Side-chain replacements in a minibinder against a bacterial DUF4406 domain-containing protein

Target sequence: MLYYTLATFSKTADMIIGVAGPYSADTEAQRQANLNRLNEAAAILLAKGHIPLIGINAALPVVDAAHVPDRYQAIMDISMAVIDKCEALLLIAESRGANMERDHILAKGLPVYYSIEEIPDRKI

Starting binder sequence: MLSAEEAAERAMNILEWLKRSKFMPEQNLEAYEKFLENAVEAVKGTEYEEEVRYVLKEFKKRKKYFKKENKKRKKKKEEEEEEEEE

The site on the DUF4406 protein comprised a helix bearing Arg102, Asp103, Leu106 and Lys108, and the following stretch from Gly109 to Tyr114. The 86-residue binder met it mainly with the first two of its three helices. All structures and binding effects described here came from computation, not measurement. Each trial was compared with the baseline, the best design up to that point.

1. When E16Q/F35L was made, predicted binding was far poorer, and the baseline stood. Binder Glu16 in helix 1 had no lasting target contact, whereas Phe35 in helix 2 lay against target Lys108 and Gly109. The variant could not be placed reliably on the target. Leucine may have covered the exposed glycine backbone less well than a flat ring, although F35L was not tested alone.

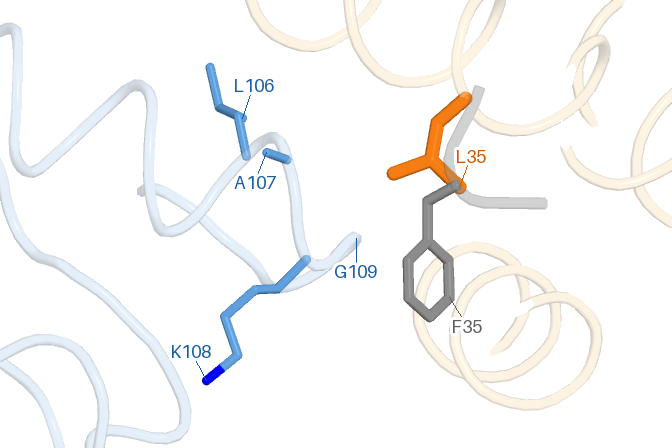
F35L beside target Lys108 and Gly109, with the old side chain gray, the new one orange and target residues blue. Dashes in these pictures mark polar contacts in a single prediction; the discussion ignores those that don't recur across predictions.

2. As a result of R10K/M12Y/N28Q, predicted affinity was about unchanged, and none of the replacements was kept. In helix 1, Lys10 preserved arginine's hydrogen bond to the target Lys108 backbone but lost its contact with Leu110. Tyr12 rested on target Ala7, where methionine had grazed Leu6. In helix 2, Gln28, like asparagine, touched target Leu106 and hydrogen-bonded to Tyr114. The binder shifted and picked up other contacts without evident benefit.

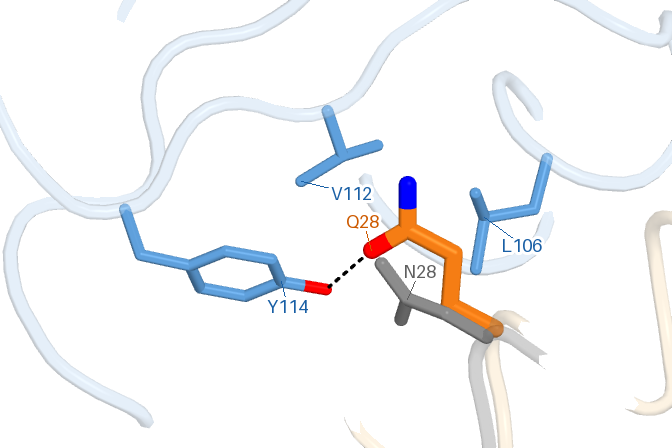
N28Q beside target Leu106, Val112 and Tyr114.

3. There was reason to expect that W17R/R20S/E51K made binding far stronger, and this variant became the baseline. In helix 1, Trp17 had lain across target Pro111, Val112 and Tyr113. With the binder repositioned, Arg17 still touched Pro111 and added a hydrogen bond to the Gly109 backbone. Ser20 gave up faint contacts with target Tyr113 and Glu118, and Lys51 in helix 3 lost glutamate's contact with target Leu2. The new hydrogen bond plausibly helped, but no replacement could be credited individually.

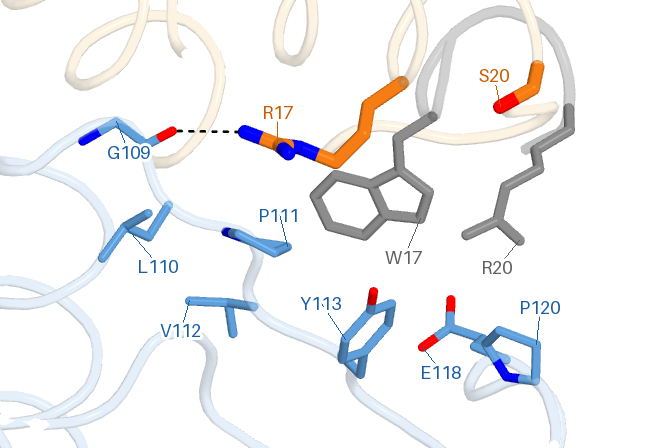
W17R/R20S with target Gly109, Pro111, Tyr113 and Glu118.

4. The binder was altered by R17K/A31E/F35E. Its modelled grip loosened greatly, and the variant was dropped. Binder Arg17 had bonded to target Gly109, while Ala31 and Phe35 in helix 2 had covered Leu106, Lys108 and Gly109. No dependable complex emerged. Burying charged glutamates at these close contacts was probably costly, and the shorter lysine may have added to the loss.

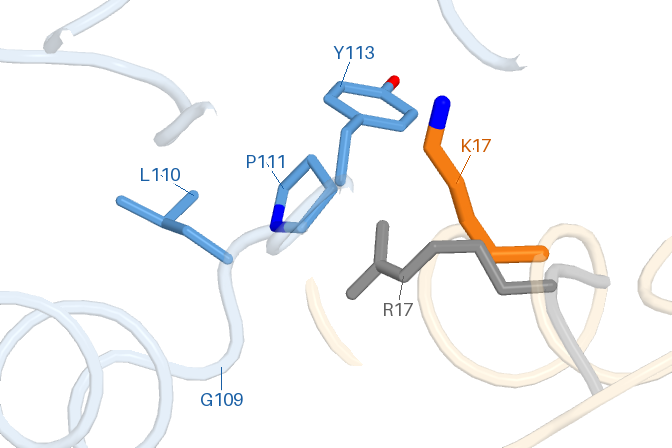
R17K near target Gly109 and Pro111, with the variant superimposed on the earlier design's pose.

5. As for K51I, the binder was predicted to hold the target much like the baseline, so Lys51 stayed. Neither side chain made a persistent target contact from helix 3, which probably explained why exchanging a charge for a hydrophobic group mattered so little.

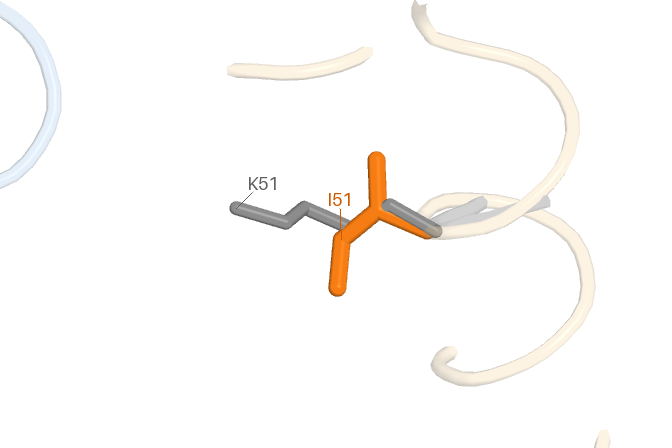
K51I, with the old binder superimposed on the new pose and no target residue near enough to draw.

6. With Y32R in place, binding was likely to be far poorer, and tyrosine was retained. From helix 2, Tyr32 had nestled against target Leu106, Gly109 and Leu110 and hydrogen-bonded to the Leu110 backbone. The arginine variant had no convincing bound arrangement, suggesting that a flexible, charged chain could not stand in for a rigid ring tipped with a hydroxyl.

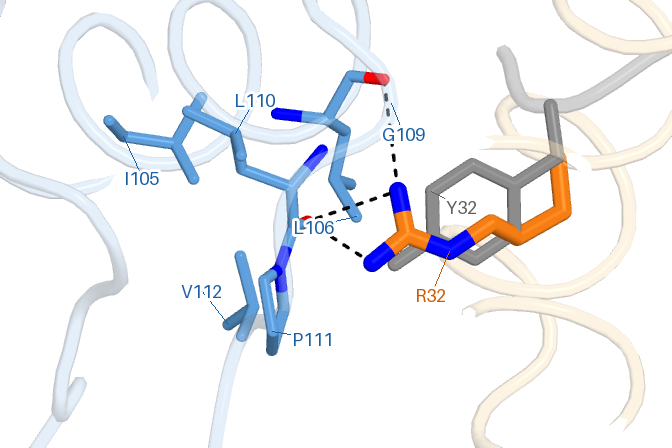
Y32R beside target Leu106, Gly109 and Leu110.

7. As a result of M12L/N28H, computed affinity was gained, and both replacements entered the baseline. Binder position 12 had no stable target contact before or after. His28 kept asparagine's contacts with target Leu106 and Tyr114, including the hydrogen bond, and also reached Val112, although binder Pro25 eased away from Tyr114. The larger, still polar ring seemed the likelier contributor, but it was not tested separately.

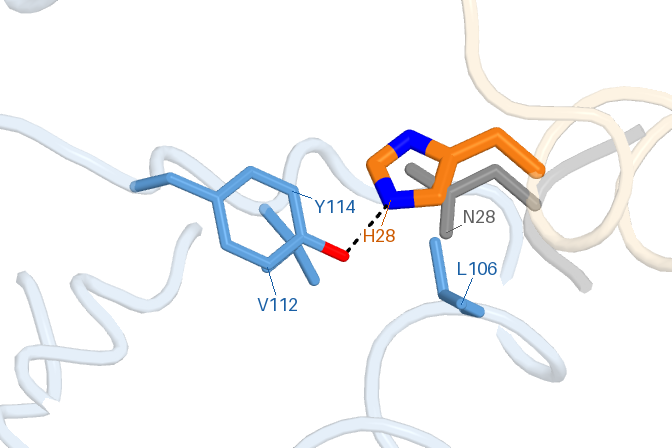
N28H beside target Leu106, Val112 and Tyr114.

8. There was reason to expect that R10Q/I14V/H28F made binding far weaker, so the baseline stood. Binder Gln10 lost the hydrogen bond to the target Lys108 backbone and only brushed Gly109 and Leu110. Val14 in helix 1 touched target Gly109, as isoleucine had. Phe28 added a contact with target Arg102 but could not hydrogen-bond to Tyr114. The missing bonds may have outweighed the extra packing.

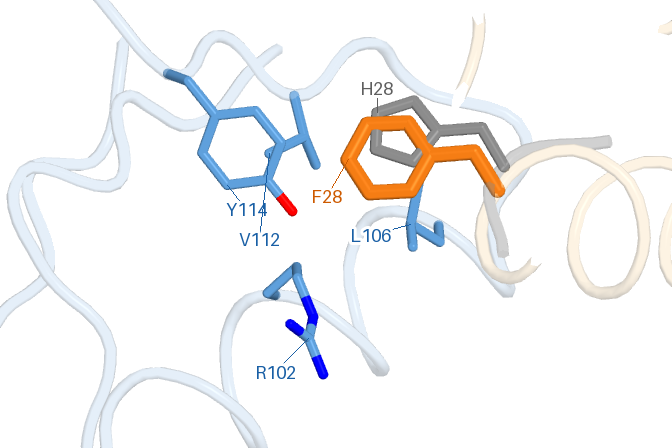
H28F among target Arg102, Leu106, Val112 and Tyr114.

9. The binder was altered by R17K/Q27E. Its predicted hold became much looser, and neither replacement was kept. Lys17 merely grazed target Tyr113, losing arginine's bond to Gly109 and contact with Pro111. In helix 2, Gln27 had leaned on target Arg102 and hydrogen-bonded to Asp103, whereas Glu27 only skimmed Leu106. Lysine's shorter reach and glutamate's inability to donate that hydrogen bond could each have contributed.

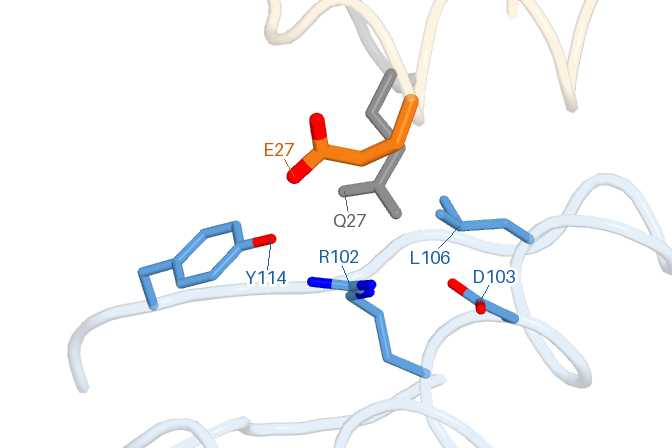
Q27E near target Arg102, Asp103 and Leu106.

10. In the case of Q27Y/H28E/E83D, modelled binding roughly matched the baseline, which was retained. Binder Tyr27 lost the bond to target Asp103 but lay against Arg102 and Leu106 and hydrogen-bonded to Tyr114. Glu28 also bonded to Tyr114, yet lacked histidine's packing against that residue and Val112. Binder Arg17 gained a bond to the Val112 backbone, while position 83 in helix 3 remained out of contact. Gains and losses may have cancelled.

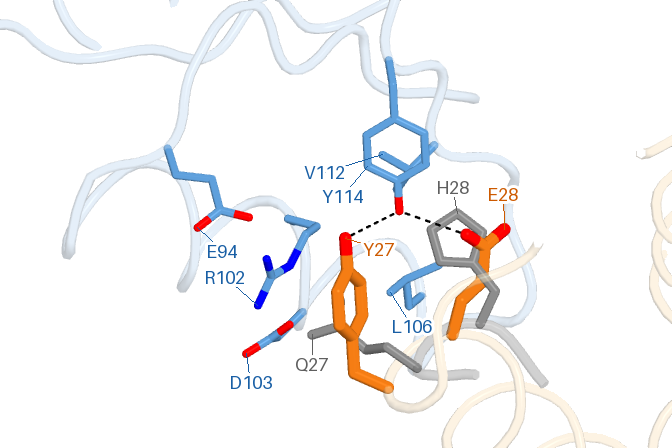
Q27Y/H28E with target Arg102, Leu106, Val112 and Tyr114.

11. When E37K was made, binding was likely to be comparable, and Glu37 stayed. Although this position belonged to helix 2, neither residue engaged the target consistently, so the charge reversal apparently had little to act on.

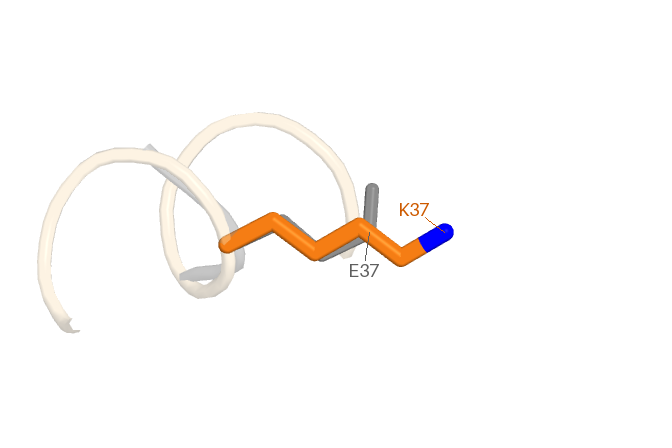
E37K, with no target residue near enough to draw.

12. As a result of R10M, much of the predicted affinity was lost, and arginine was kept. Binder Arg10 had touched target Leu110 and bonded to the Lys108 backbone, despite that lysine's nearby positive charge. The methionine variant found no reliable placement. Since lysine had been tolerated in trial 2, a long, positively charged hydrogen-bond donor appeared to matter more here than avoiding repulsion.

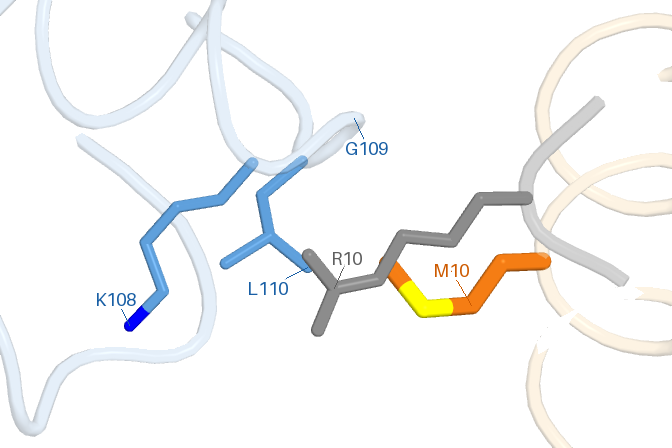
R10M beside target Lys108, Gly109 and Leu110.

13. There was reason to expect that R10A/I14A weakened binding severely, and the variant was discarded. The alanines removed the binder side chains that had reached target Lys108, Gly109 and Leu110, and no trustworthy complex was obtained. Losing Arg10 might have sufficed, so the importance of Ile14 remained unresolved.

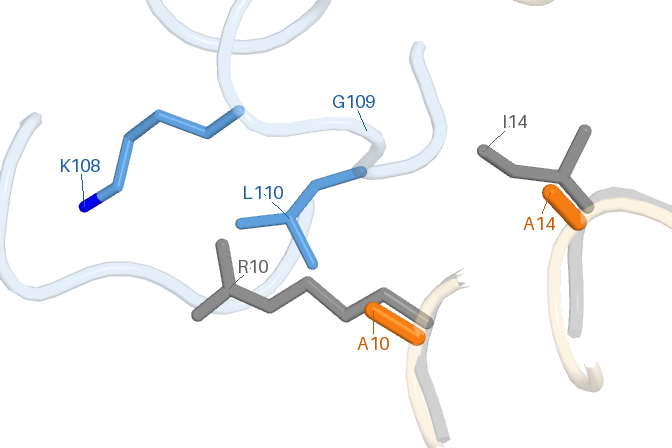
R10A/I14A near target Lys108, Gly109 and Leu110, with the variant superimposed on the earlier design's pose.

14. The binder was altered by R17I/P25N/F35R. Its computed grip slackened sharply, and the baseline stood. The bound arrangement was too uncertain to supply new contacts. Isoleucine could not reproduce Arg17's side-chain bond to target Gly109, and Arg35 put a charge where a ring had rested against target Lys108. Either seemed a likelier cause than replacing Pro25, a binder loop residue that had only brushed target Tyr114.

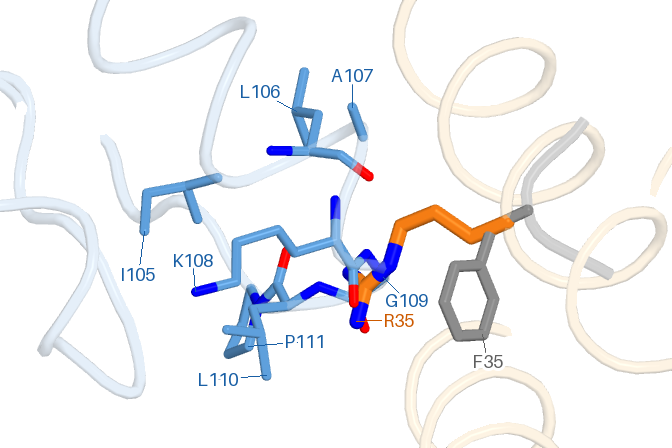
F35R near target Lys108 and Gly109, with the variant superimposed on the earlier design's pose.

15. As for Q27Y alone, the binder was predicted to bind more tightly and became the baseline. Tyr27 traded glutamine's hydrogen bond to target Asp103 for one to Arg102, and spread its ring against Arg102, Leu106 and Tyr114. Binder loop residues Phe23 and Pro25 also settled onto Tyr114. This broader coverage probably explained the gain, and suggested that the accompanying replacements in trial 10, most plausibly H28E, had masked it.

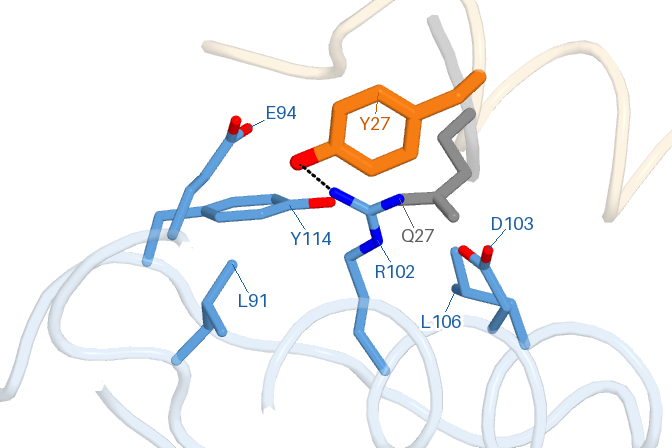
Q27Y among target Arg102, Leu106 and Tyr114, with the old binder superimposed on the new pose.

16. With Y27E in place, binding was likely to be poorer, so tyrosine stayed. Binder Glu27 formed a salt bridge with target Arg102 but sat near the like charge of Glu94. The ring's packing disappeared, as did the contact between binder Phe23 and target Tyr114. The salt bridge apparently did not repay these costs.

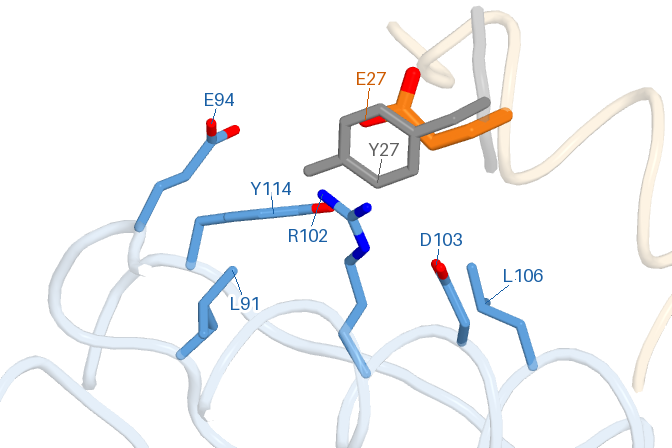
Y27E with target Glu94, Arg102, Leu106 and Tyr114.

The best design overall came from trial 15. It carried M12L/W17R/R20S/Q27Y/N28H/E51K and was predicted to bind far better than the starting binder, with a confidently modelled interface.

Final binder sequence: MLSAEEAAERALNILERLKSSKFMPEYHLEAYEKFLENAVEAVKGTEYEEKVRYVLKEFKKRKKYFKKENKKRKKKKEEEEEEEEE

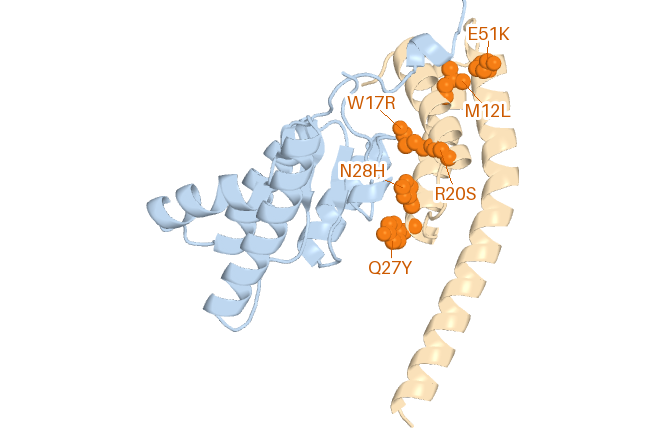
The whole final complex, with the target pale blue, the binder pale orange and side chains that differ from the start as orange spheres.

The predictions favored a binder that hydrogen-bonded to the target backbone from Lys108 to Leu110 while covering Leu106 and Tyr114. Binder Arg10, Arg17 and Tyr32 supplied those backbone bonds. Lysine appeared acceptable at position 10, but both variants carrying it at 17 fared badly, albeit alongside other replacements. Rings capable of hydrogen bonding, Tyr27 and His28, suited the target patch around Arg102, Leu106 and Tyr114. The binder's nonpolar Ile14, Phe23, Pro25, Ala31 and Phe35 completed the interface.

The predictions argued against removing the donor at binder position 10 or exchanging the tyrosines at 27 and 32 for charged residues. Less directly, through combined replacements, they disfavored charges at 31 and 35, leucine at 35, and side chains unable to hydrogen-bond at 17 and 28. Single replacements away from the interface, at 37 and 51, made little predicted difference.